# Mapping a nanobody interface on D-aminoacyl-tRNA deacylase, one mutant at a time

The target is D-aminoacyl-tRNA deacylase from Kickxellaceae, and the binder is a nanobody.

Target sequence: MRVVLQRVLQASVTVGDNVVGAIGPGVCLLVGISRDDTPEDMEYMAKKVLGIRVFESSDKGNNMWAKGVQDMGLEILCVSQFTLYAKTTKGSKPDFHEAMKSGESRQYFDSFVQRLGQLYDPAKVATGEFGAMMKVGLVNDGPVTLQLDSRKFAYAERDPAVSAVAVAKDQRRQGFGQKRSQASGGLQQSSEEHSSTCTLTAKIE

Starting nanobody: QVQLQESGGGLVQPGGSLRLSCAASGTSISYRKMGWYRQAPGKERELVASIFGRGLTFYAESVEGRFTISRDNVKNTLYLQMNSLKPEDTAMYYCRDFVSRSWGQGTQVTVSS

A model of the two together, with the target as the first chain:
């Protein structure tokens, strides 16, 4: 589950000519749901959004990152955004096959909004209309824009140990009759198969 | 100018039912975040129920399973169906438009034996 969080002075959603949701100072959330997201991803993200410190505190001097939206008693606008799961690495046409199908993702989106209301305050949570063409207006305050991912952007890890070994072997490859036969390996990173222990999503901001 | 007019309050016995109406003008309430609040004497105004989108709803824990928020987009009217009424439900009930931050004038609900 991915969220683009923007700190706002105000935000609104219009469907046709009708404003359906509006907030004052707070956060606007663009919410993307992956095809393999679970209720645990939704729960993690609901708690993360409420707690992430993007507001200043006068009580703590010049600390720009002192308080979350819940600590401030401020408002939240949730907008569905499946395009956060766009793949753009092949040609000019975005690919959205990793996004959850609209029928299934509606249920997850509604559960996310409902969970925010339950954990915080239903009076302070607004949304657009899922699946509608929406005009989203906002005034970003800062600007402050964060990318949050319940899976730490770790979707099907590469094996960096294999990549490091491949680079080392290529550096020793000599006398093949080629001018330059070495190939650069990939980045050396740990490979992780389980996302349940991922606690660093907020630190990726 | 958004204007909200509540109706349907009255005196009812415990276990009874009432349906509150809120006629809206100056905006469409379709998909719009709308709600019902109540205020008992000497208490702060509290959120009872809200609706937004195609029917995502919230209820205060004290009314869940007994009250139902709904709307008629053709009549541009918000409803609160109140069943199994208790003396604790006695309050002035207010319609809220969260977008314009407008209130109605209120309608009194009194539950007494």
């Amino acid at each position: 589950m991915r969220v683009v969080l923007q700190r706002v002075l105000q935000a609104s959603v219009t469907v046709g000519d009708n404003v359906v949701g509006a907030i004052g100072p707070g956060v606007c959330l663009l919410v993307g749901i992956s095809r393999d997201d679970t209720p645990e991803d939704m729960e993690y993200m609901a708690k993360k959004v409420l707690g992430i410190r993007v507001f200043e505190s006068s009580d703590k001097g010049n600390n720009m990152w002192a308080k979350g939206v819940q600590d401030m008693g401020l408002e939240i606008l949730c907008v569905s955004q499946f395009t956060l799961y766009a793949k753009t690495t092949k040609g000019s046409k975005p690919d959205f096959h990793e996004a959850m199908k609209s029928g299934e993702s509606r249920q997850y989106f509604d559960s996310f909004v409902q969970r925010l209301g339950q954990l915080y305050d239903p009076a302070k949570v607004a949304t657009g209309e899922f699946g509608a063409m929406m005009k989203v207006g906002l005034v970003n305050d800062g600007p402050v824009t964060l990318q949050l991912d319940s899976r730490k952007f770790a979707y099907a890890e590469r094996d960096p140990a294999v990549s490091a070994v491949a680079v080392a072997k290529d550096q020793r490859r000599q006398g093949f009759g080629q001018k330059r036969s070495q190939a650069s390996g990939g980045l050396q990173q740990s490979s992780e198969e389980h996302s349940s222990t991922c606690t660093l999503t907020a630190k990726i901001e | 100018q958004v204007q909200l007019q509540e109706s349907g309050g009255g005196l009812v016995q415990p276990g009874g039912s009432l349906r509150l109406s809120c006629a809206a003008s100056g905006t469409s309430i379709s998909y719009r975040k709308m709600g019902w609040y109540r205020q008992a004497p000497g208490k702060e105004r509290e959120l009872v129920a809200s609706i937004f989108g195609r029917g995502l709803t919230f209820y205060a824990e004290s009314v869940e399973g007994r009250f139902t928020i709904s709307r008629d987009n053709v009549k541009n009217t918000l409803y609160l169906q109140m069943n199994s009424l208790k003396p604790e439900d006695t309050a002035m009930y207010y319609c809220r438009d969260f977008v314009s931050r407008s209130w109605g004038q209120g309608t009194q609900v009194t539950v007494s034996s």

Nothing below was measured at the bench: the structures are computed models, and every verdict on binding is inferred from them.

## CDR1 and the Phe58 patch

The first mutant carried two substitutions, R32V in CDR1 and F58L in CDR2. In the starting design, the binder's Arg32 hydrogen-bonded to the target's Asn18 and to the backbone of Val19, and lay against Val20. The binder's Phe58 packed against the target's Gln114, Gly117 and Pro122. The pair was predicted to bind far worse, so the starting design remained the incumbent. The model settled on no reliable docked arrangement, leaving no new contacts to read. Valine cannot form the hydrogen bonds that arginine made, which probably hurt, but the share owed to F58L is unknown.

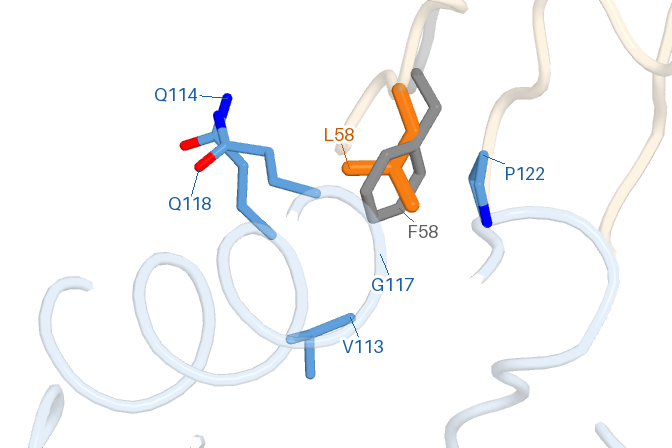
Close-up of F58L, with the old side chain gray, the new one orange and the target's Val113, Gln114, Gly117, Gln118 and Pro122 in blue. Here and below, any dashes link polar atoms that lie close in one sampled model; the text counts only contacts that most of the models share.

The second mutant tested position 58 alone, with F58K. This replaced the same aromatic ring, packed on the target's Gln114, Gly117 and Pro122, with a flexible, positively charged chain. The modelled interaction became far weaker, and the incumbent stood. Again no dependable pose emerged. With only one substitution, the loss belongs to lysine at 58, and a likely reason is that a charged chain is a poor replacement for a ring resting on proline and glycine.

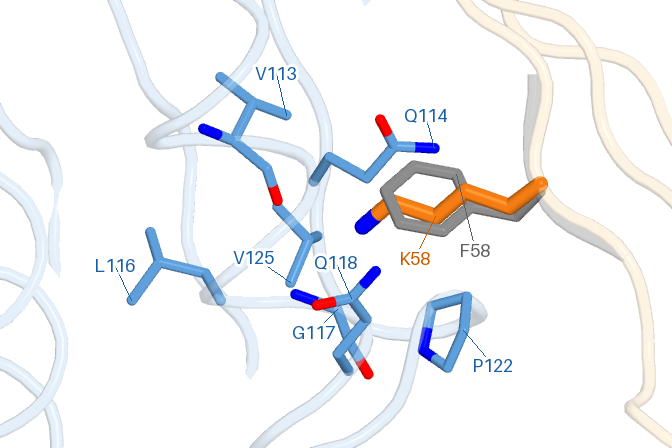
Close-up of F58K, laid onto the earlier design's pose, with the target's Val113, Gln114, Leu116, Gly117, Gln118, Pro122 and Val125.

Next came S30R in CDR1. The binder's Ser30 touched the target through its backbone, which hydrogen-bonded to Asn18. The mutant was expected to bind about as well as the incumbent, which was kept. Arg30 preserved that backbone bond, and the neighbouring Tyr31 of the binder picked up packing on the target's Val15. Since the bond does not come from the side chain, it is reasonable that changing the side chain mattered little.

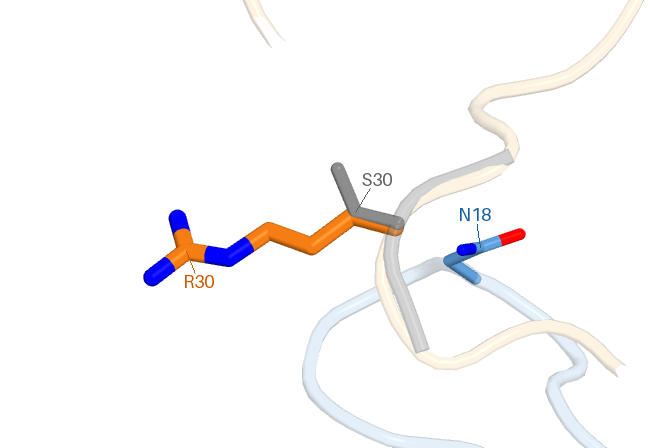
Close-up of S30R, with the target's Asn18.

## CDR2 across the helix and the 125–127 strand

The fourth mutant combined F52Y and L56R. The binder's Phe52 packed on the target's Val113 and Thr127, while its Leu56 sat against Asp110, Val113 and Gln114. Together the substitutions were predicted to diminish binding severely, and the incumbent did not change. Tyr52 kept both of Phe52's contacts. Arg56 formed a salt bridge with the target's Asp110 but no longer packed on Val113 or Gln114. Elsewhere, the binder's Lys33 lost its packing on Ala126, Thr57 its backbone bond to Gln114, and Phe58 its contact with Gly117. Giving up a greasy contact for a charged one may have been a bad trade, although the two substitutions were not separated.

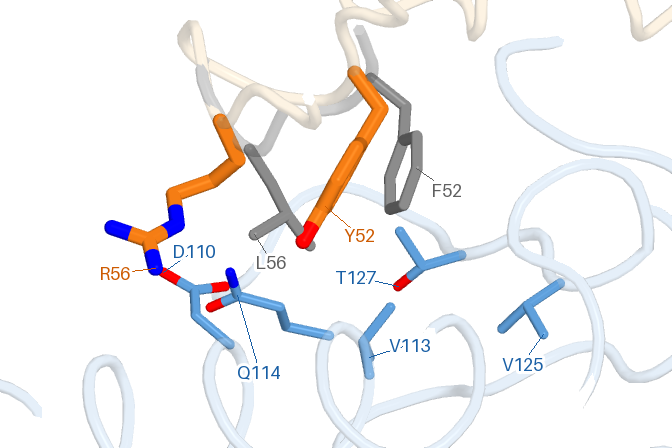
Close-up of L56R and F52Y, with the target's Asp110, Val113, Gln114, Val125 and Thr127.

Position 52 was changed again in the fifth mutant, F52W, this time alongside F98G in CDR3. The binder's Phe98 had packed on the target's Ala123. This version was expected to be a weaker binder, and the incumbent was retained. Trp52 actually gained ground: it packed on the target's Val113, Pro122, Val125 and Thr127 and hydrogen-bonded to the backbone of Val125. The binder's Val99 also added packing on Val20. Gly98, however, made only marginal contact with Ala22. Glycine has no side chain to pack with, so the loss at 98 is a plausible cause, though not an isolated one.

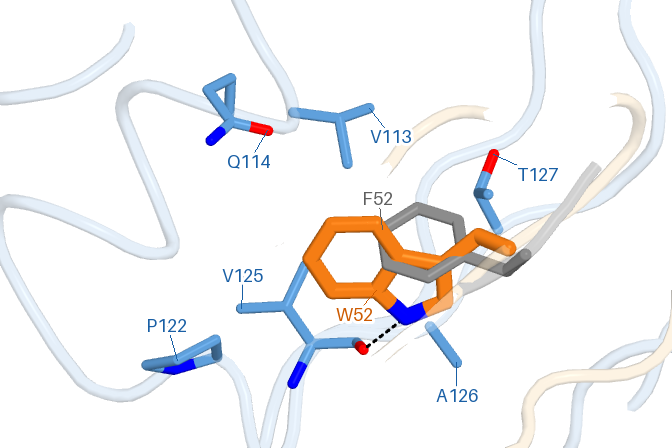
Close-up of F52W, with the old binder laid onto the new pose and the target's Val113, Gln114, Pro122, Val125, Ala126 and Thr127.

The sixth mutant paired S28G with R54P. The binder's Ser28 made a backbone hydrogen bond to the target's Asn18. Its Arg54 had a salt bridge, packing and a backbone hydrogen bond with Glu129, but also sat near the like-charged Arg106. Predicted binding dropped a long way, and the incumbent stayed in place. Gly28 and Pro54 retained only slight contact, with Asn18 and Arg106 respectively, and the binder's Ser30 lost its backbone bond to Asn18. Glycine loosens a backbone and proline stiffens it, so either could have disturbed its loop; the data do not say which.

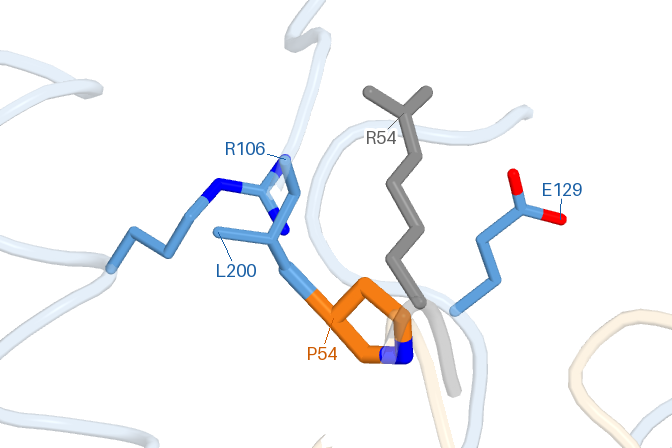
Close-up of R54P, with the target's Arg106, Glu129 and Leu200.

## CDR1 and CDR2 changed together

The seventh mutant made three substitutions at once: S30L, Y31S and L56N. At this point the binder's Ser30 had its backbone bond to the target's Asn18, Tyr31 packed on Val20 and Glu129, and Leu56 packed on Asp110, Val113 and Gln114. The trio was predicted to boost binding, and it became the new incumbent. Leu30 made only light contact with Val20. Ser31 still packed on Val20 and Glu129 and added a hydrogen bond to Glu129, while Asn56 hydrogen-bonded to Asp110. The backbone bonds from the binder's Arg54 to Glu129 and from Thr57 to Gln114 disappeared. A small polar residue beside acidic Glu129 may have helped, but no single substitution can claim the gain.

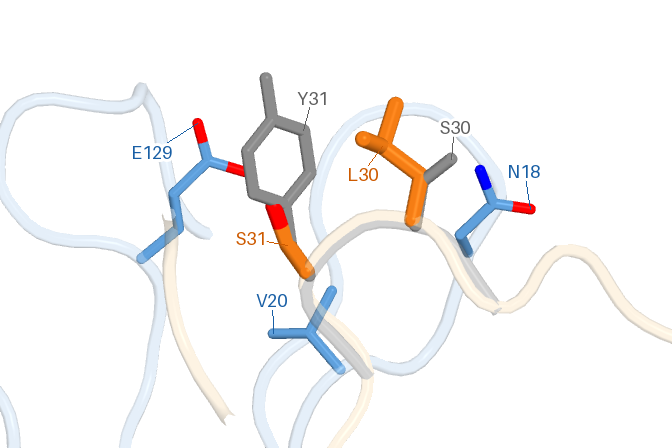
Close-up of Y31S and S30L, with the target's Asn18, Val20 and Glu129.

On that new background, the eighth mutant introduced R32M and T57N. The binder's Arg32 was now hydrogen-bonded to the backbone of the target's Val19 and packed on Val20; Thr57 only grazed Gln114. The result was a far weaker modelled interaction, leaving the incumbent as it was. No trustworthy pose was produced. Methionine is long enough to pack but cannot hydrogen-bond as arginine does, which may be the main problem, with T57N an unresolved second factor.

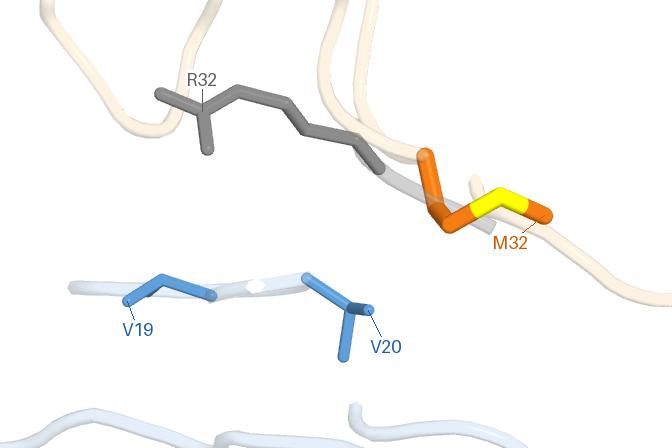
Close-up of R32M, laid onto the earlier design's pose, with the target's Val19 and Val20.

The ninth mutant joined G53A to F58R. The binder's Gly53 brushed the target's Thr127 and Gly128, and Phe58 packed on Pro122. The computed verdict was much worse binding, and the incumbent was carried on. Once more the model offered no pose worth interpreting. Arginine, like the lysine tried earlier, puts a positive charge where an aromatic ring had been, so it is a reasonable suspect, although G53A was never tested alone.

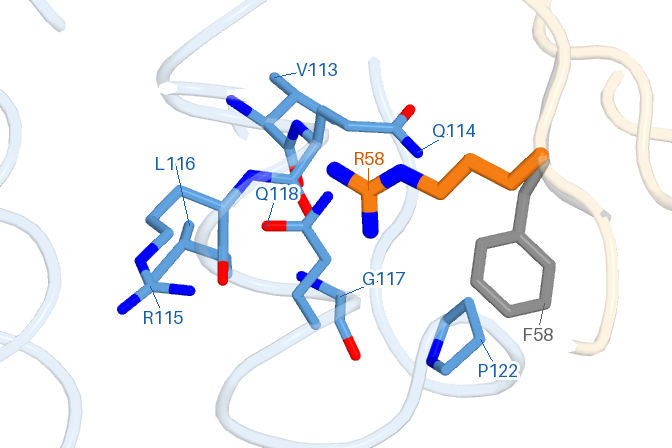
Close-up of F58R, laid onto the earlier design's pose, with the target's Val113, Gln114, Arg115, Leu116, Gly117, Gln118 and Pro122.

The tenth mutant carried F52Q and G55D. The binder's Phe52 still packed on the target's Val113 and Thr127, and Gly55 had no steady contact. This pair was expected to be a stronger binder and replaced the incumbent. Gln52 hydrogen-bonded to the backbone of the target's Val125 and Thr127 and packed on Ala126 and Thr127. Asp55 sat near Asp110, a like charge, and the binder's Arg54 lost its packing on Glu129. Glutamine's polar side chain can satisfy backbone groups that phenylalanine cannot, which plausibly helped; Asp55's contribution was not isolated.

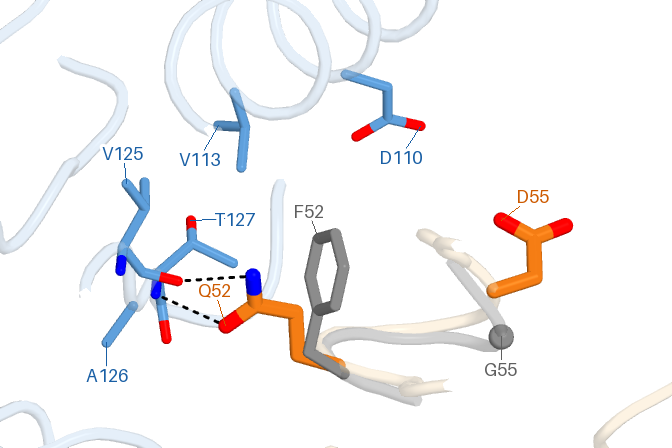
Close-up of F52Q and G55D, with the target's Asp110, Val113, Val125, Ala126 and Thr127.

## The Val20 edge and the charges around Arg106

Mutant eleven altered two CDR1 neighbours, R32L and K33H. The binder's Arg32 held the backbone of the target's Val19 and packed on Val20. Lys33 paired backbone to backbone with Val20, hydrogen-bonded through its side chain to the backbone of Pro122, Ala123 and Val125, and packed on Ala126. Predicted binding fell sharply, so the incumbent survived. Leu32 kept the packing on Val20 only, and His33 kept just the bond to the backbone of Pro122. The binder's Ser31 also lost its contacts with Val20 and Glu129. Losing so many hydrogen bonds probably explains the drop, with the blame shared between two positions.

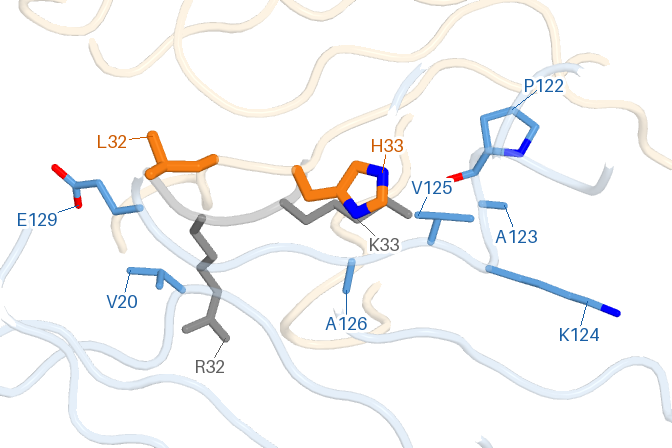
Close-up of K33H and R32L, with the target's Val20, Pro122, Ala123, Lys124, Val125, Ala126 and Glu129.

Mutant twelve brought in S28N and R54D. The binder's Ser28 barely reached the target's Asn18, and Arg54 lay near the like-charged Arg106. The model saw no real difference in binding, and the incumbent was kept. Asn28 packed on Asn18, Asp54 formed a salt bridge with Arg106, and the binder's Asp55 was no longer close to Asp110. On charge alone this looks like an improvement, so the contacts do not explain why nothing was gained.

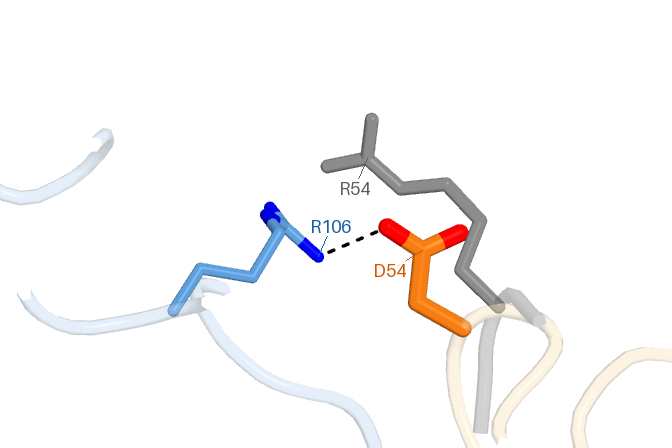
Close-up of R54D, with the target's Arg106.

Mutant thirteen took Arg54 by itself, as R54S, removing the side chain that sat near the target's Arg106. Predicted binding was essentially unchanged, and the incumbent held. Ser54 touched Arg106 and Glu129 only faintly, the binder's Asn56 gained packing on Val113, and Asp55 again moved out of range of Asp110. Arg54 was probably contributing little here, since its only listed contact was with a residue of the same charge.

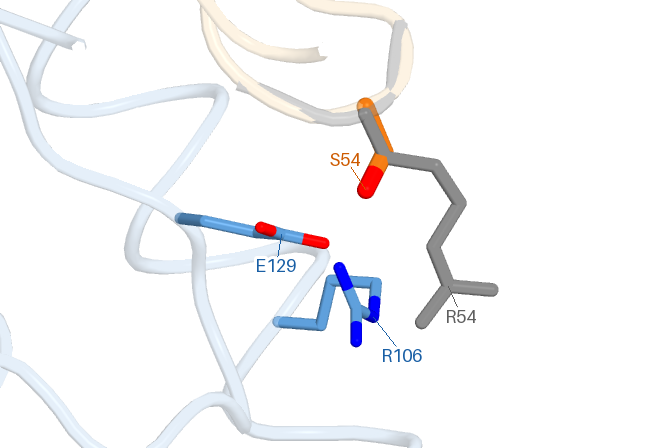
Close-up of R54S, with the target's Arg106 and Glu129.

## CDR3 and Glu75

Mutant fourteen was R101L. The binder's Arg101 formed a salt bridge with the target's Glu75. The change was predicted to make binding worse, and the incumbent was not replaced. Leu101 had no steady contact, and the whole pose shifted. A neutral side chain cannot pair with glutamate, which is the likeliest reason.

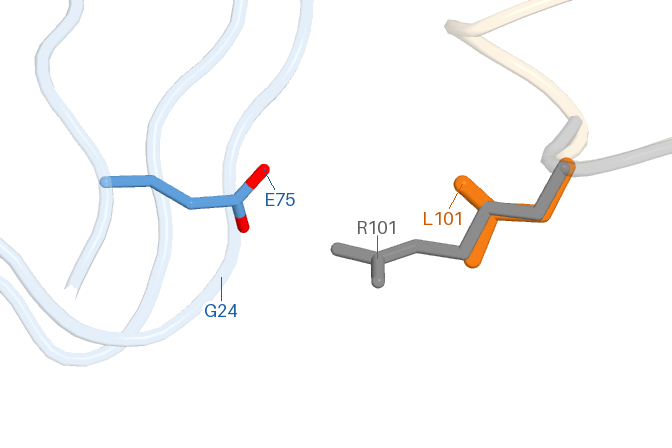
Close-up of R101L, with the target's Gly24 and Glu75.

Mutant fifteen, R101K, changed the same residue but kept its positive charge. It was expected to bind about equally well, and the incumbent remained. Lys101 came only marginally into contact with the target's Glu75, without a modelled salt bridge. Retaining a positive charge near the glutamate may be enough.

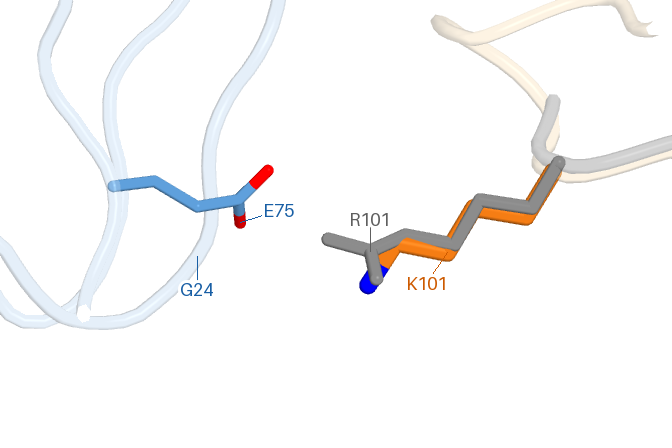
Close-up of R101K, with the target's Gly24 and Glu75.

## Lys33 and position 56

Mutant sixteen was K33M, which tested the binder's Lys33 alone, with its backbone pairing to the target's Val20, its side-chain bonds to the backbone of Pro122, Ala123 and Val125, and its packing on Ala126. The modelled interaction became far weaker, and the incumbent was unaffected. No reliable pose came out. Methionine has similar length but no charge and no ability to make those side-chain hydrogen bonds, which fits the loss.

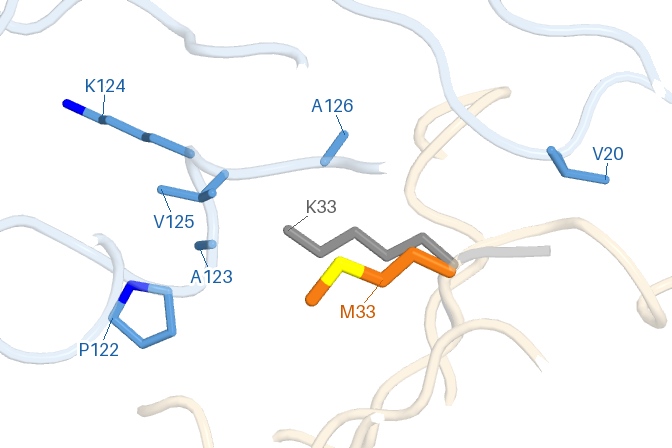
Close-up of K33M, laid onto the earlier design's pose, with the target's Val20, Pro122, Ala123, Lys124, Val125 and Ala126.

Mutant seventeen was N56L, returning position 56 to its original residue. The binder's Asn56 had hydrogen-bonded to the target's Asp110, both side chain and backbone, and packed on it. The substitution was predicted to bind better and became the incumbent. Leu56 packed on Asp110, Val113 and Gln114. Greasy contact with Val113 seems to be worth more here than the polar bonds to Asp110.

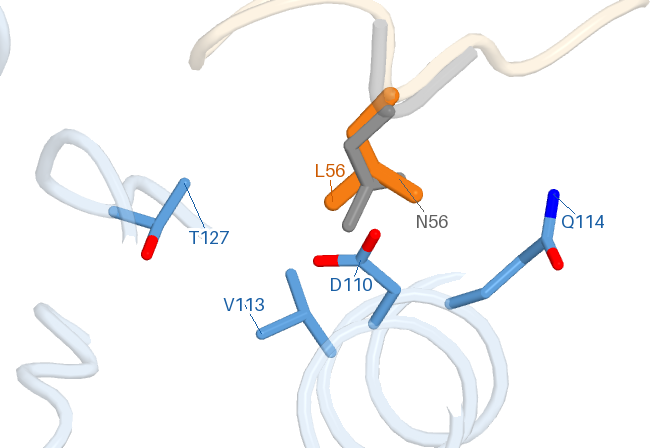
Close-up of N56L, with the target's Asp110, Val113, Gln114 and Thr127.

That last mutant is the overall best. It differs from the starting design by S30L, Y31S, F52Q and G55D, and is predicted to bind far better. In its model, the binder's Asp55 forms a salt bridge with the target's Arg106, and Arg54 forms one with Glu129.

Final nanobody: QVQLQESGGGLVQPGGSLRLSCAASGTSILSRKMGWYRQAPGKERELVASIQGRDLTFYAESVEGRFTISRDNVKNTLYLQMNSLKPEDTAMYYCRDFVSRSWGQGTQVTVSS

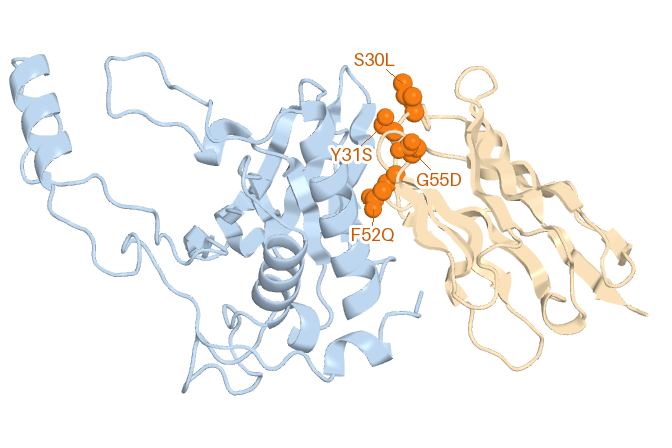
The whole final complex, with the target pale blue, the binder pale orange and the side chains that differ from the start shown as orange spheres.

## What this target wants from a binder

The predictions favor keeping Lys33 above all: its side chain reaches the backbone of the target's Pro122, Ala123 and Val125, and methionine alone was enough to undo the design. Arg32 looks similarly important beside Val19 and Val20, since valine, methionine and leucine all appeared in much weaker mutants, though always with a second substitution.

Position 58 favors an aromatic ring against Pro122. Lysine failed there by itself; arginine and leucine failed in company. Position 56 favors a greasy side chain facing Val113: leucine beat asparagine directly, and arginine appeared in a much weaker pair. At 52, glutamine suits the exposed backbone of Val125 and Thr127, although it arrived together with Asp55. Position 101 favors a positive charge near Glu75, with arginine and lysine about equal and leucine worse.

Positions 30 and 54 look more forgiving. Arginine at 30 changed nothing, and serine at 54 was neutral, but proline at 54 is best avoided given its poor showing alongside S28G. Phe98 is worth keeping too, with the caution that its removal was only tested together with F52W.